# Substitutions in a nanobody against a Maf family protein

The nanobody covered a largely hydrophobic surface on a Maf family protein from Pseudomonadota, formed by several strands, two of their tryptophans, and neighboring helix and loop residues.

Target sequence, possibly one domain of the protein: MSKEKLVLASKSAARRAMLENAGVAFEVRVAGVDEDAIKARSRDLDAAALAVRLAEAKALAVSRDDEAAWVLGSDQTLAFDGGLISKAKTLEAARGRLKSMRGKTHHLHSGAALAVKGQVVWSGVDTVQMRMRDFSEAFL

Starting nanobody: QVQLQESGGGLVQAGGSLRLSCVASGRSISNDLMVWFRQAPGKERKFVAAIHRGTTYYAESVKGRFTISRDNAKNTVHLQMNSLKPEDTAVYYCHSLNLRTFEFYWGKGTQVTVSS

All structures and outcomes here came from computational prediction, and none was measured at the bench. Residues were numbered sequentially along each chain, not by an antibody scheme.

At the start, binder F37, H95, L97 and F104 surrounded target W70, while binder L33, H52, Y57 and L99 met target W122. Each mutant was built from and compared with the reference, the best design up to that point.

## Mutant 1: H52S and F102A

H52S in CDR2 with F102A in CDR3 was computed to be strongly unfavorable. H52 had packed against target W122 and hydrogen-bonded to it, and F102 had rested on target L6, L19 and V24. The mutant could not be placed reliably. Losing either ring could have been responsible.

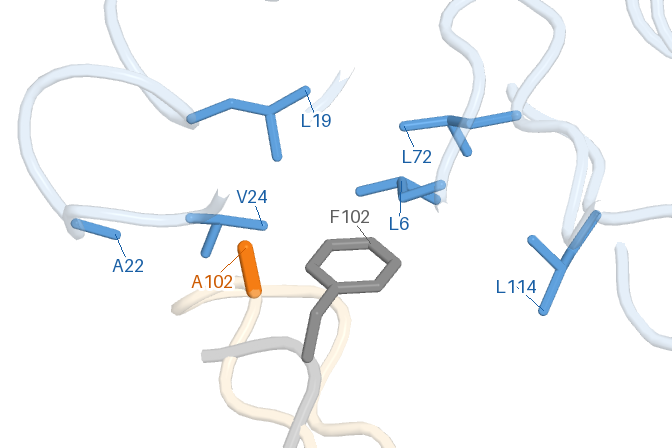
F102A, with the old side chain in gray, the new one in orange, and target L6, L19, A22, V24, L72 and L114 in blue. The close-ups each come from a single predicted structure, whose polar contacts are dashed; a bond that most other predictions lack is treated as absent in the text.

## Mutant 2: L97F

The computed effect of L97F in CDR3 was highly unfavorable. Leucine had lain against target W70, and with phenylalanine no dependable complex emerged. Aromatic rings often pair well with tryptophan, but this space may have been too tight for one.

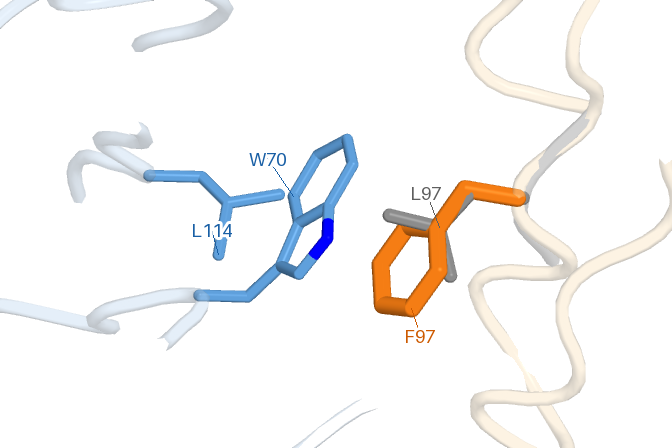
L97F laid onto the reference pose, beside target W70 and L114.

## Mutant 3: G54T

G54T in CDR2 was computed to be very unfavorable. The glycine had made no steady target contact and the mutant's placement was uncertain, so contacts did not explain the result. The loop may have needed a backbone conformation that glycine adopts more easily than threonine.

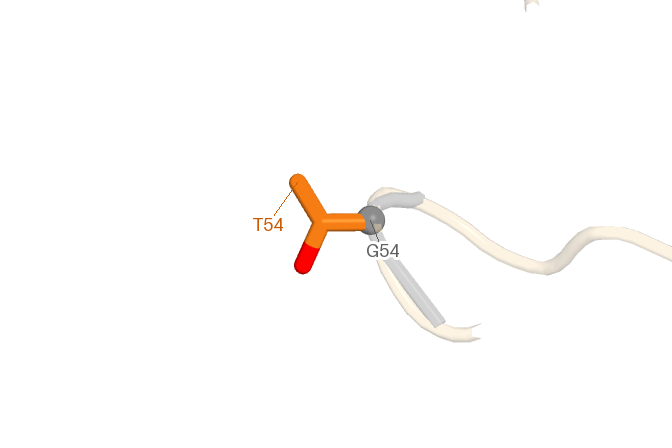
G54T overlaid on the reference pose, with no target residue near enough to draw.

## Mutant 4: L33Y and F104L

Together, L33Y in CDR1 and F104L in CDR3 gave a strongly unfavorable prediction. L33 had touched target W122, and F104 had covered target E4 and W70. No trustworthy arrangement remained. Packing at both tryptophans may have suffered, through added bulk at one and a lost ring at the other.

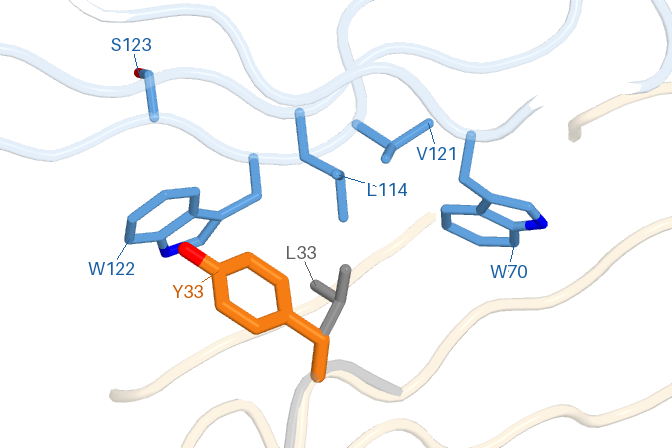
L33Y laid onto the reference pose, near target W70, L114, V121, W122 and S123.

## Mutant 5: T101V

T101V in CDR3 was computed to be favorable, and this mutant became the reference. Threonine had only grazed target V24, and valine lightly touched both target A22 and V24. Exchanging a hydroxyl for a methyl preserved the branched shape and probably suited these nonpolar neighbors better, although the contacts stayed marginal.

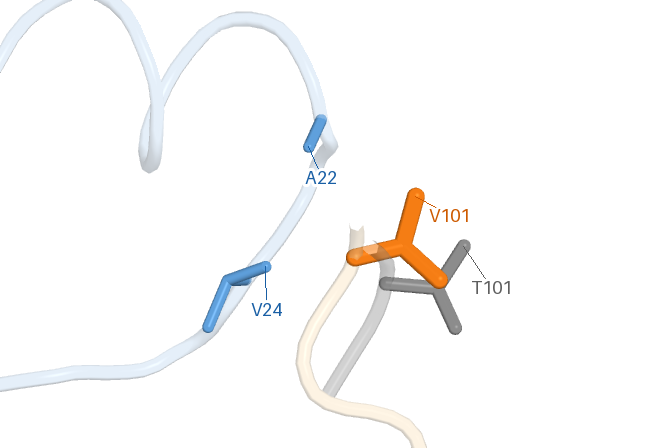
T101V beside target A22 and V24.

## Mutant 6: R100A

For R100A in CDR3, the computed outcome was highly unfavorable. Arginine had merely brushed target A22, yet the alanine mutant had no well-defined position on the target. So faint a contact did not account for so large an effect.

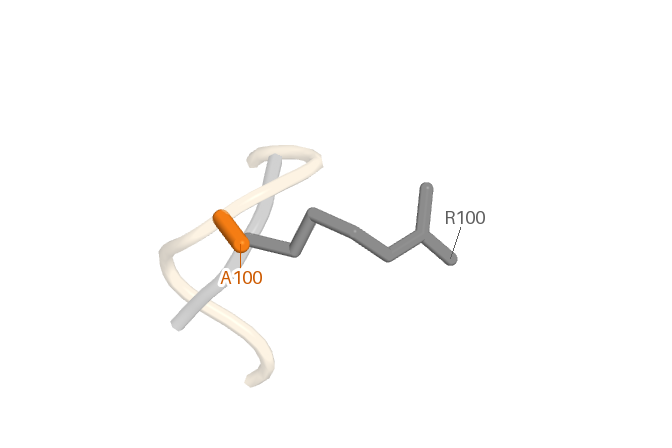
R100A overlaid on the reference pose, with no target residue within drawing range.

## Mutant 7: Y57Q and L99W

Pairing Y57Q in CDR2 with L99W in CDR3 was computed to be strongly unfavorable. Y57 had lain across target V121 and W122 and hydrogen-bonded to the backbone of target S123, while L99 had also met target W122. The new contacts could not be established. Glutamine may have offered too little packing surface, or tryptophan too much bulk.

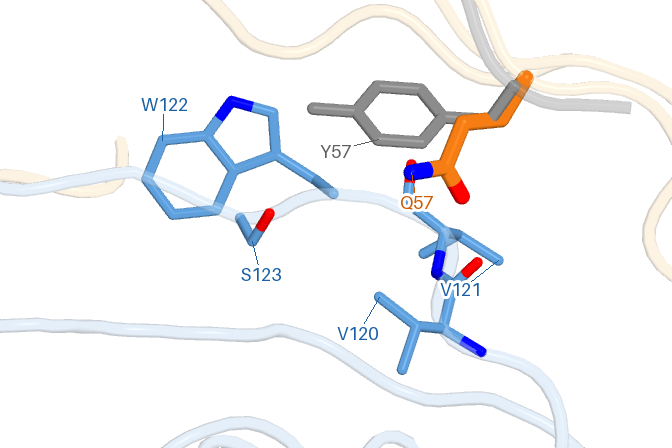
Y57Q beside target V120, V121, W122 and S123.

## Mutant 8: Y58L and L97Y

Y58L in CDR2 and L97Y in CDR3 came out very unfavorable in the calculation. Y58 had scarcely reached target Q119, whereas L97 had pressed on target W70. No reliable complex was obtained. The result echoed L97F and fitted the idea of crowding at position 97, though Y58L could also have contributed.

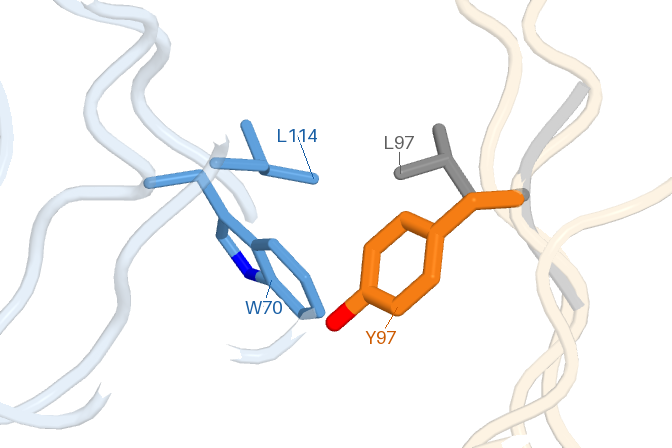
L97Y laid onto the reference pose, next to target W70 and L114.

## Mutant 9: L97V and R100A

The CDR3 pair L97V and R100A was computed to be favorable, and both joined T101V in the reference. V97 kept the packing against target W70, and A100, like the arginine, just brushed target A22. The gains lay further along the loop: binder F102 reached target L114, binder E103 met target M1, and binder F104 formed a backbone-to-backbone hydrogen bond with target S2.

This mutant differed from mutant 6 only by L97V, so valine made the difference when A100 was present. The shorter side chain may have let CDR3 settle closer, consistent with the poor showing of larger residues here. L97V was not tried with R100 retained, leaving it open whether alanine added anything.

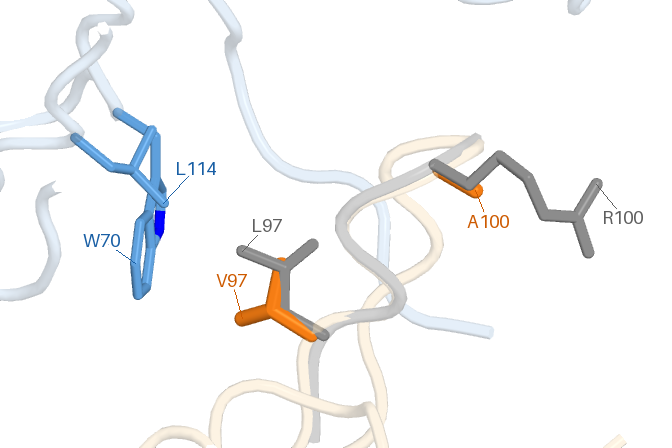
L97V and R100A, shown with target W70 and L114.

## Mutant 10: Y105R

A strongly unfavorable result was computed for Y105R in CDR3. Tyrosine had rested against target M1, and the arginine mutant could not be positioned with confidence. A flexible, charged side chain was presumably a poorer partner for methionine than an aromatic face.

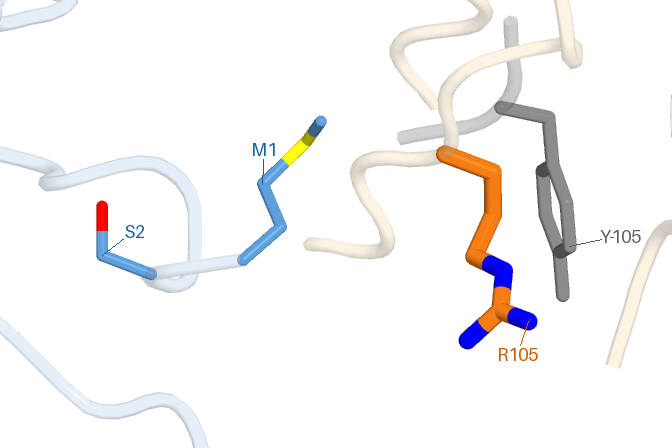
Y105R beside target M1 and S2.

## Mutant 11: A100I and Y105G

A100I with Y105G, both in CDR3, was computed to be highly unfavorable. A100 had made only a glancing contact with target A22, while Y105 had leaned on target M1. The mutant's interface was unresolved. Glycine removed the ring and may have loosened the loop, but its effect could not be separated from that of isoleucine.

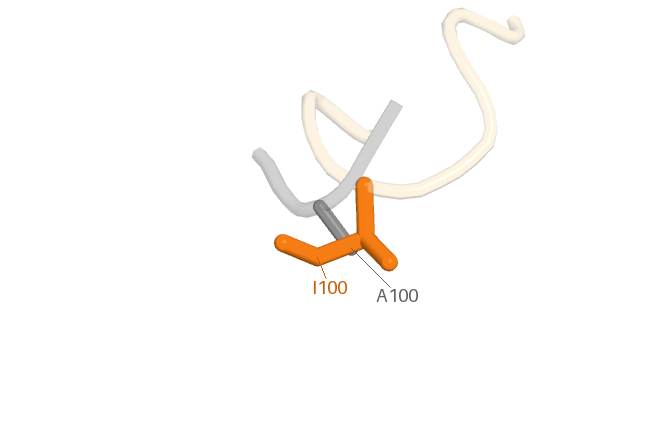
A100I overlaid on the reference pose, with no target residue close enough to show.

## Mutant 12: H95F and Y105I

The prediction for H95F and Y105I in CDR3 was very unfavorable. H95 had sat against target W70 and Y105 against target M1, and no credible placement survived. Every mutant that replaced Y105 fared badly, suggesting a role for its ring, although here the loss of histidine's polar nitrogens could also have mattered.

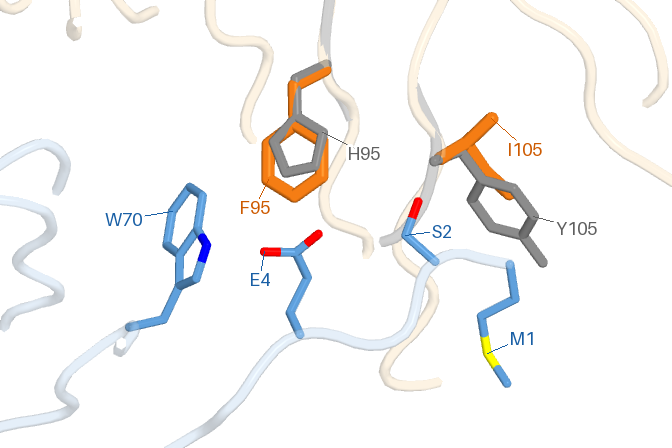
H95F and Y105I laid onto the reference pose, with target M1, S2, E4 and W70.

## Mutant 13: L99T

L99T in CDR3 was computed to be strongly unfavorable. Leucine had packed against target W122, whereas threonine left the complex ill-defined. Being shorter and more polar, it probably could not cover the indole ring as leucine had.

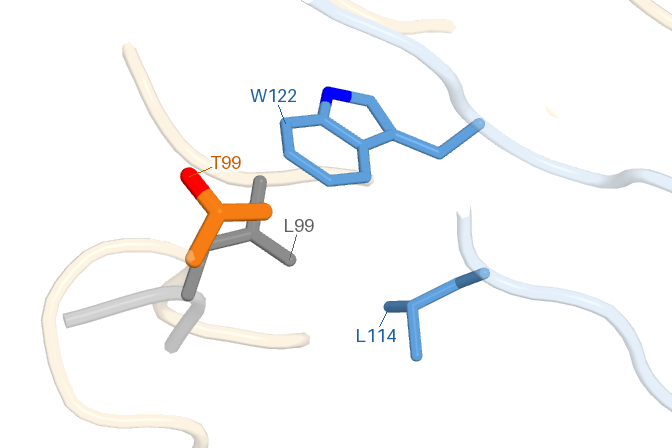
L99T near target L114 and W122.

## Mutant 14: F104Y

Adding a hydroxyl through F104Y in CDR3 had a highly unfavorable computed effect. F104 had lain on target E4 and W70, with its backbone bonded to that of target S2. The mutant yielded no reliable contacts. The hydroxyl may have lacked room, or been buried without a hydrogen-bond partner.

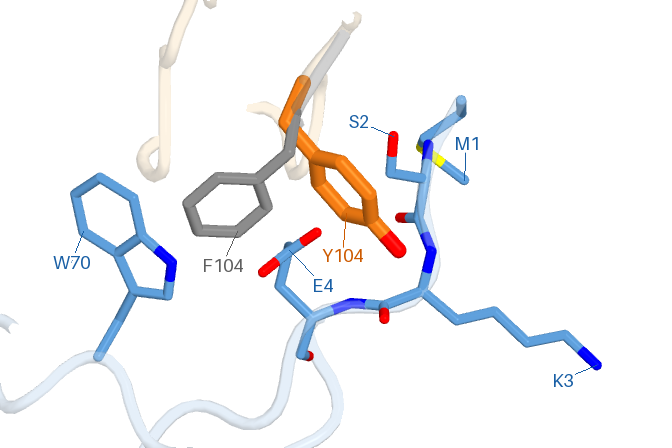
F104Y overlaid on the reference pose, among target M1, S2, K3, E4 and W70.

## Mutant 15: F102M

F102M in CDR3 was computed to be very unfavorable. Phenylalanine had nestled among target L6, L19, V24, L72 and L114, and with methionine the nanobody found no convincing position. Hydrophobicity alone seemed insufficient, and this aliphatic cluster probably suited a broad, rigid ring.

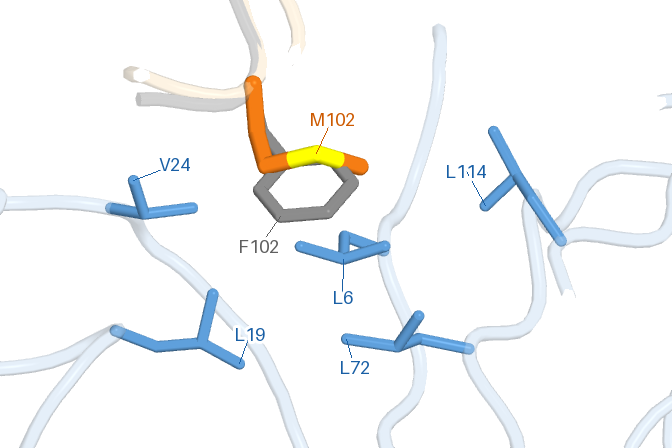
F102M among target L6, L19, V24, L72 and L114.

## Mutant 16: F104M

The calculation found F104M unfavorable, though less so than F104Y. Methionine preserved the packing against target E4 and W70, but the backbone hydrogen bond to target S2 disappeared. The flexible chain may have adapted to the ring's space without holding the backbone in the same position.

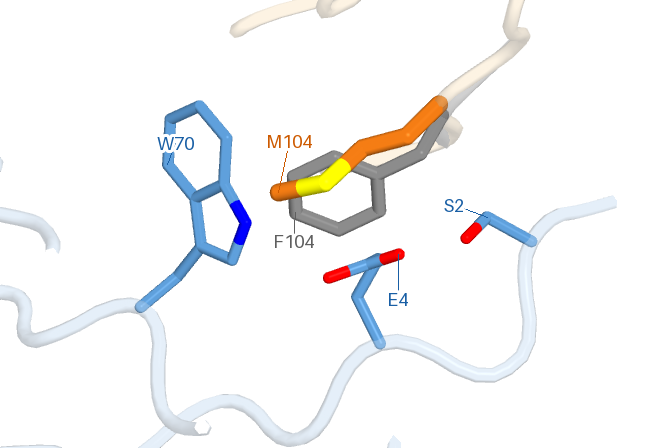
F104M beside target S2, E4 and W70.

## Mutant 17: F104L

On its own, F104L was computed to be strongly unfavorable. The packing against target E4 and W70 and the backbone bond to target S2 gave way to an uncertain complex. Branched leucine perhaps fitted a space suited to a flat ring less readily than methionine did.

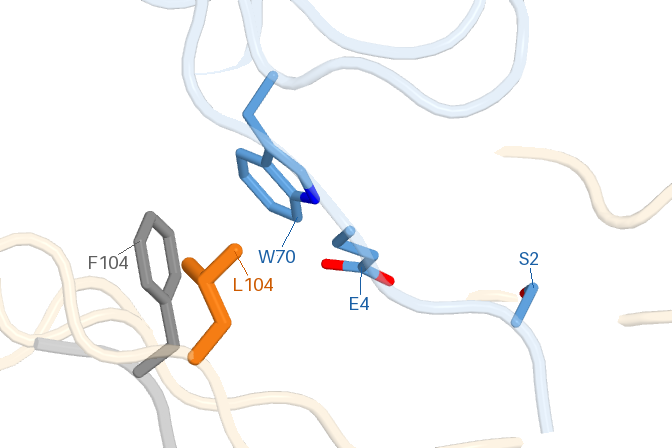
F104L next to target S2, E4 and W70.

## Mutant 18: Y57R

Y57R in CDR2 was computed to be favorable and was carried into the reference. Tyrosine had packed against target V121 and W122 and hydrogen-bonded to the backbone of target S123. Arginine lay along target V120 and V121, hydrogen-bonded to target S123 and added a salt bridge with target E56. Its long chain apparently preserved packing while bringing a positive charge to that glutamate, which the shorter, neutral glutamine of mutant 7 could not have done.

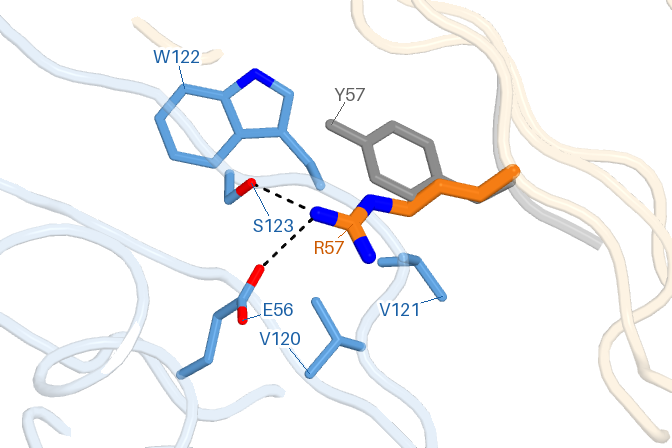
Y57R with target E56, V120, V121, W122 and S123.

## The best design: Y57R, L97V, R100A and T101V

Mutant 18 was the best overall. It was computed to be far more favorable than the starting nanobody, and its interface was predicted with confidence.

Final sequence: QVQLQESGGGLVQAGGSLRLSCVASGRSISNDLMVWFRQAPGKERKFVAAIHRGTTRYAESVKGRFTISRDNAKNTVHLQMNSLKPEDTAVYYCHSVNLAVFEFYWGKGTQVTVSS

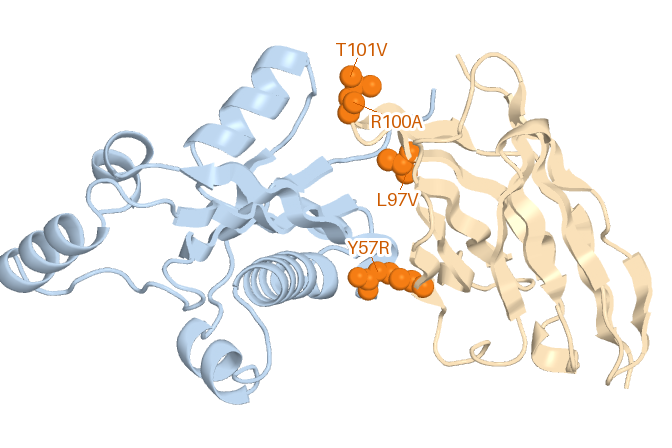
The whole final complex, with the target in pale blue, the binder in pale orange, and the side chains of Y57R, L97V, R100A and T101V as orange spheres.

## What this target wanted from a binder

The predictions favored closely fitted, mostly nonpolar packing around two tryptophans: binder F37, H95, V97 and F104 at target W70, and binder L33, H52 and L99 at target W122. They preferred leucine at 99, valine at 101, and a small branched residue at 97, at least alongside A100. Aromatic residues were favored further along CDR3, with F102 in the target's aliphatic cluster, F104 pairing its backbone with target S2, and Y105 against target M1. At position 57, they favored a long, positive side chain able to reach target E56.

The changes they argued against were aromatic bulk at 97, threonine at 54 or 99, R100A with leucine still at 97, and loss of the ring at 102, 104 or 105. At 104, even an added hydroxyl was disfavored, suggesting that this surface called for the right shape as much as for hydrophobic character.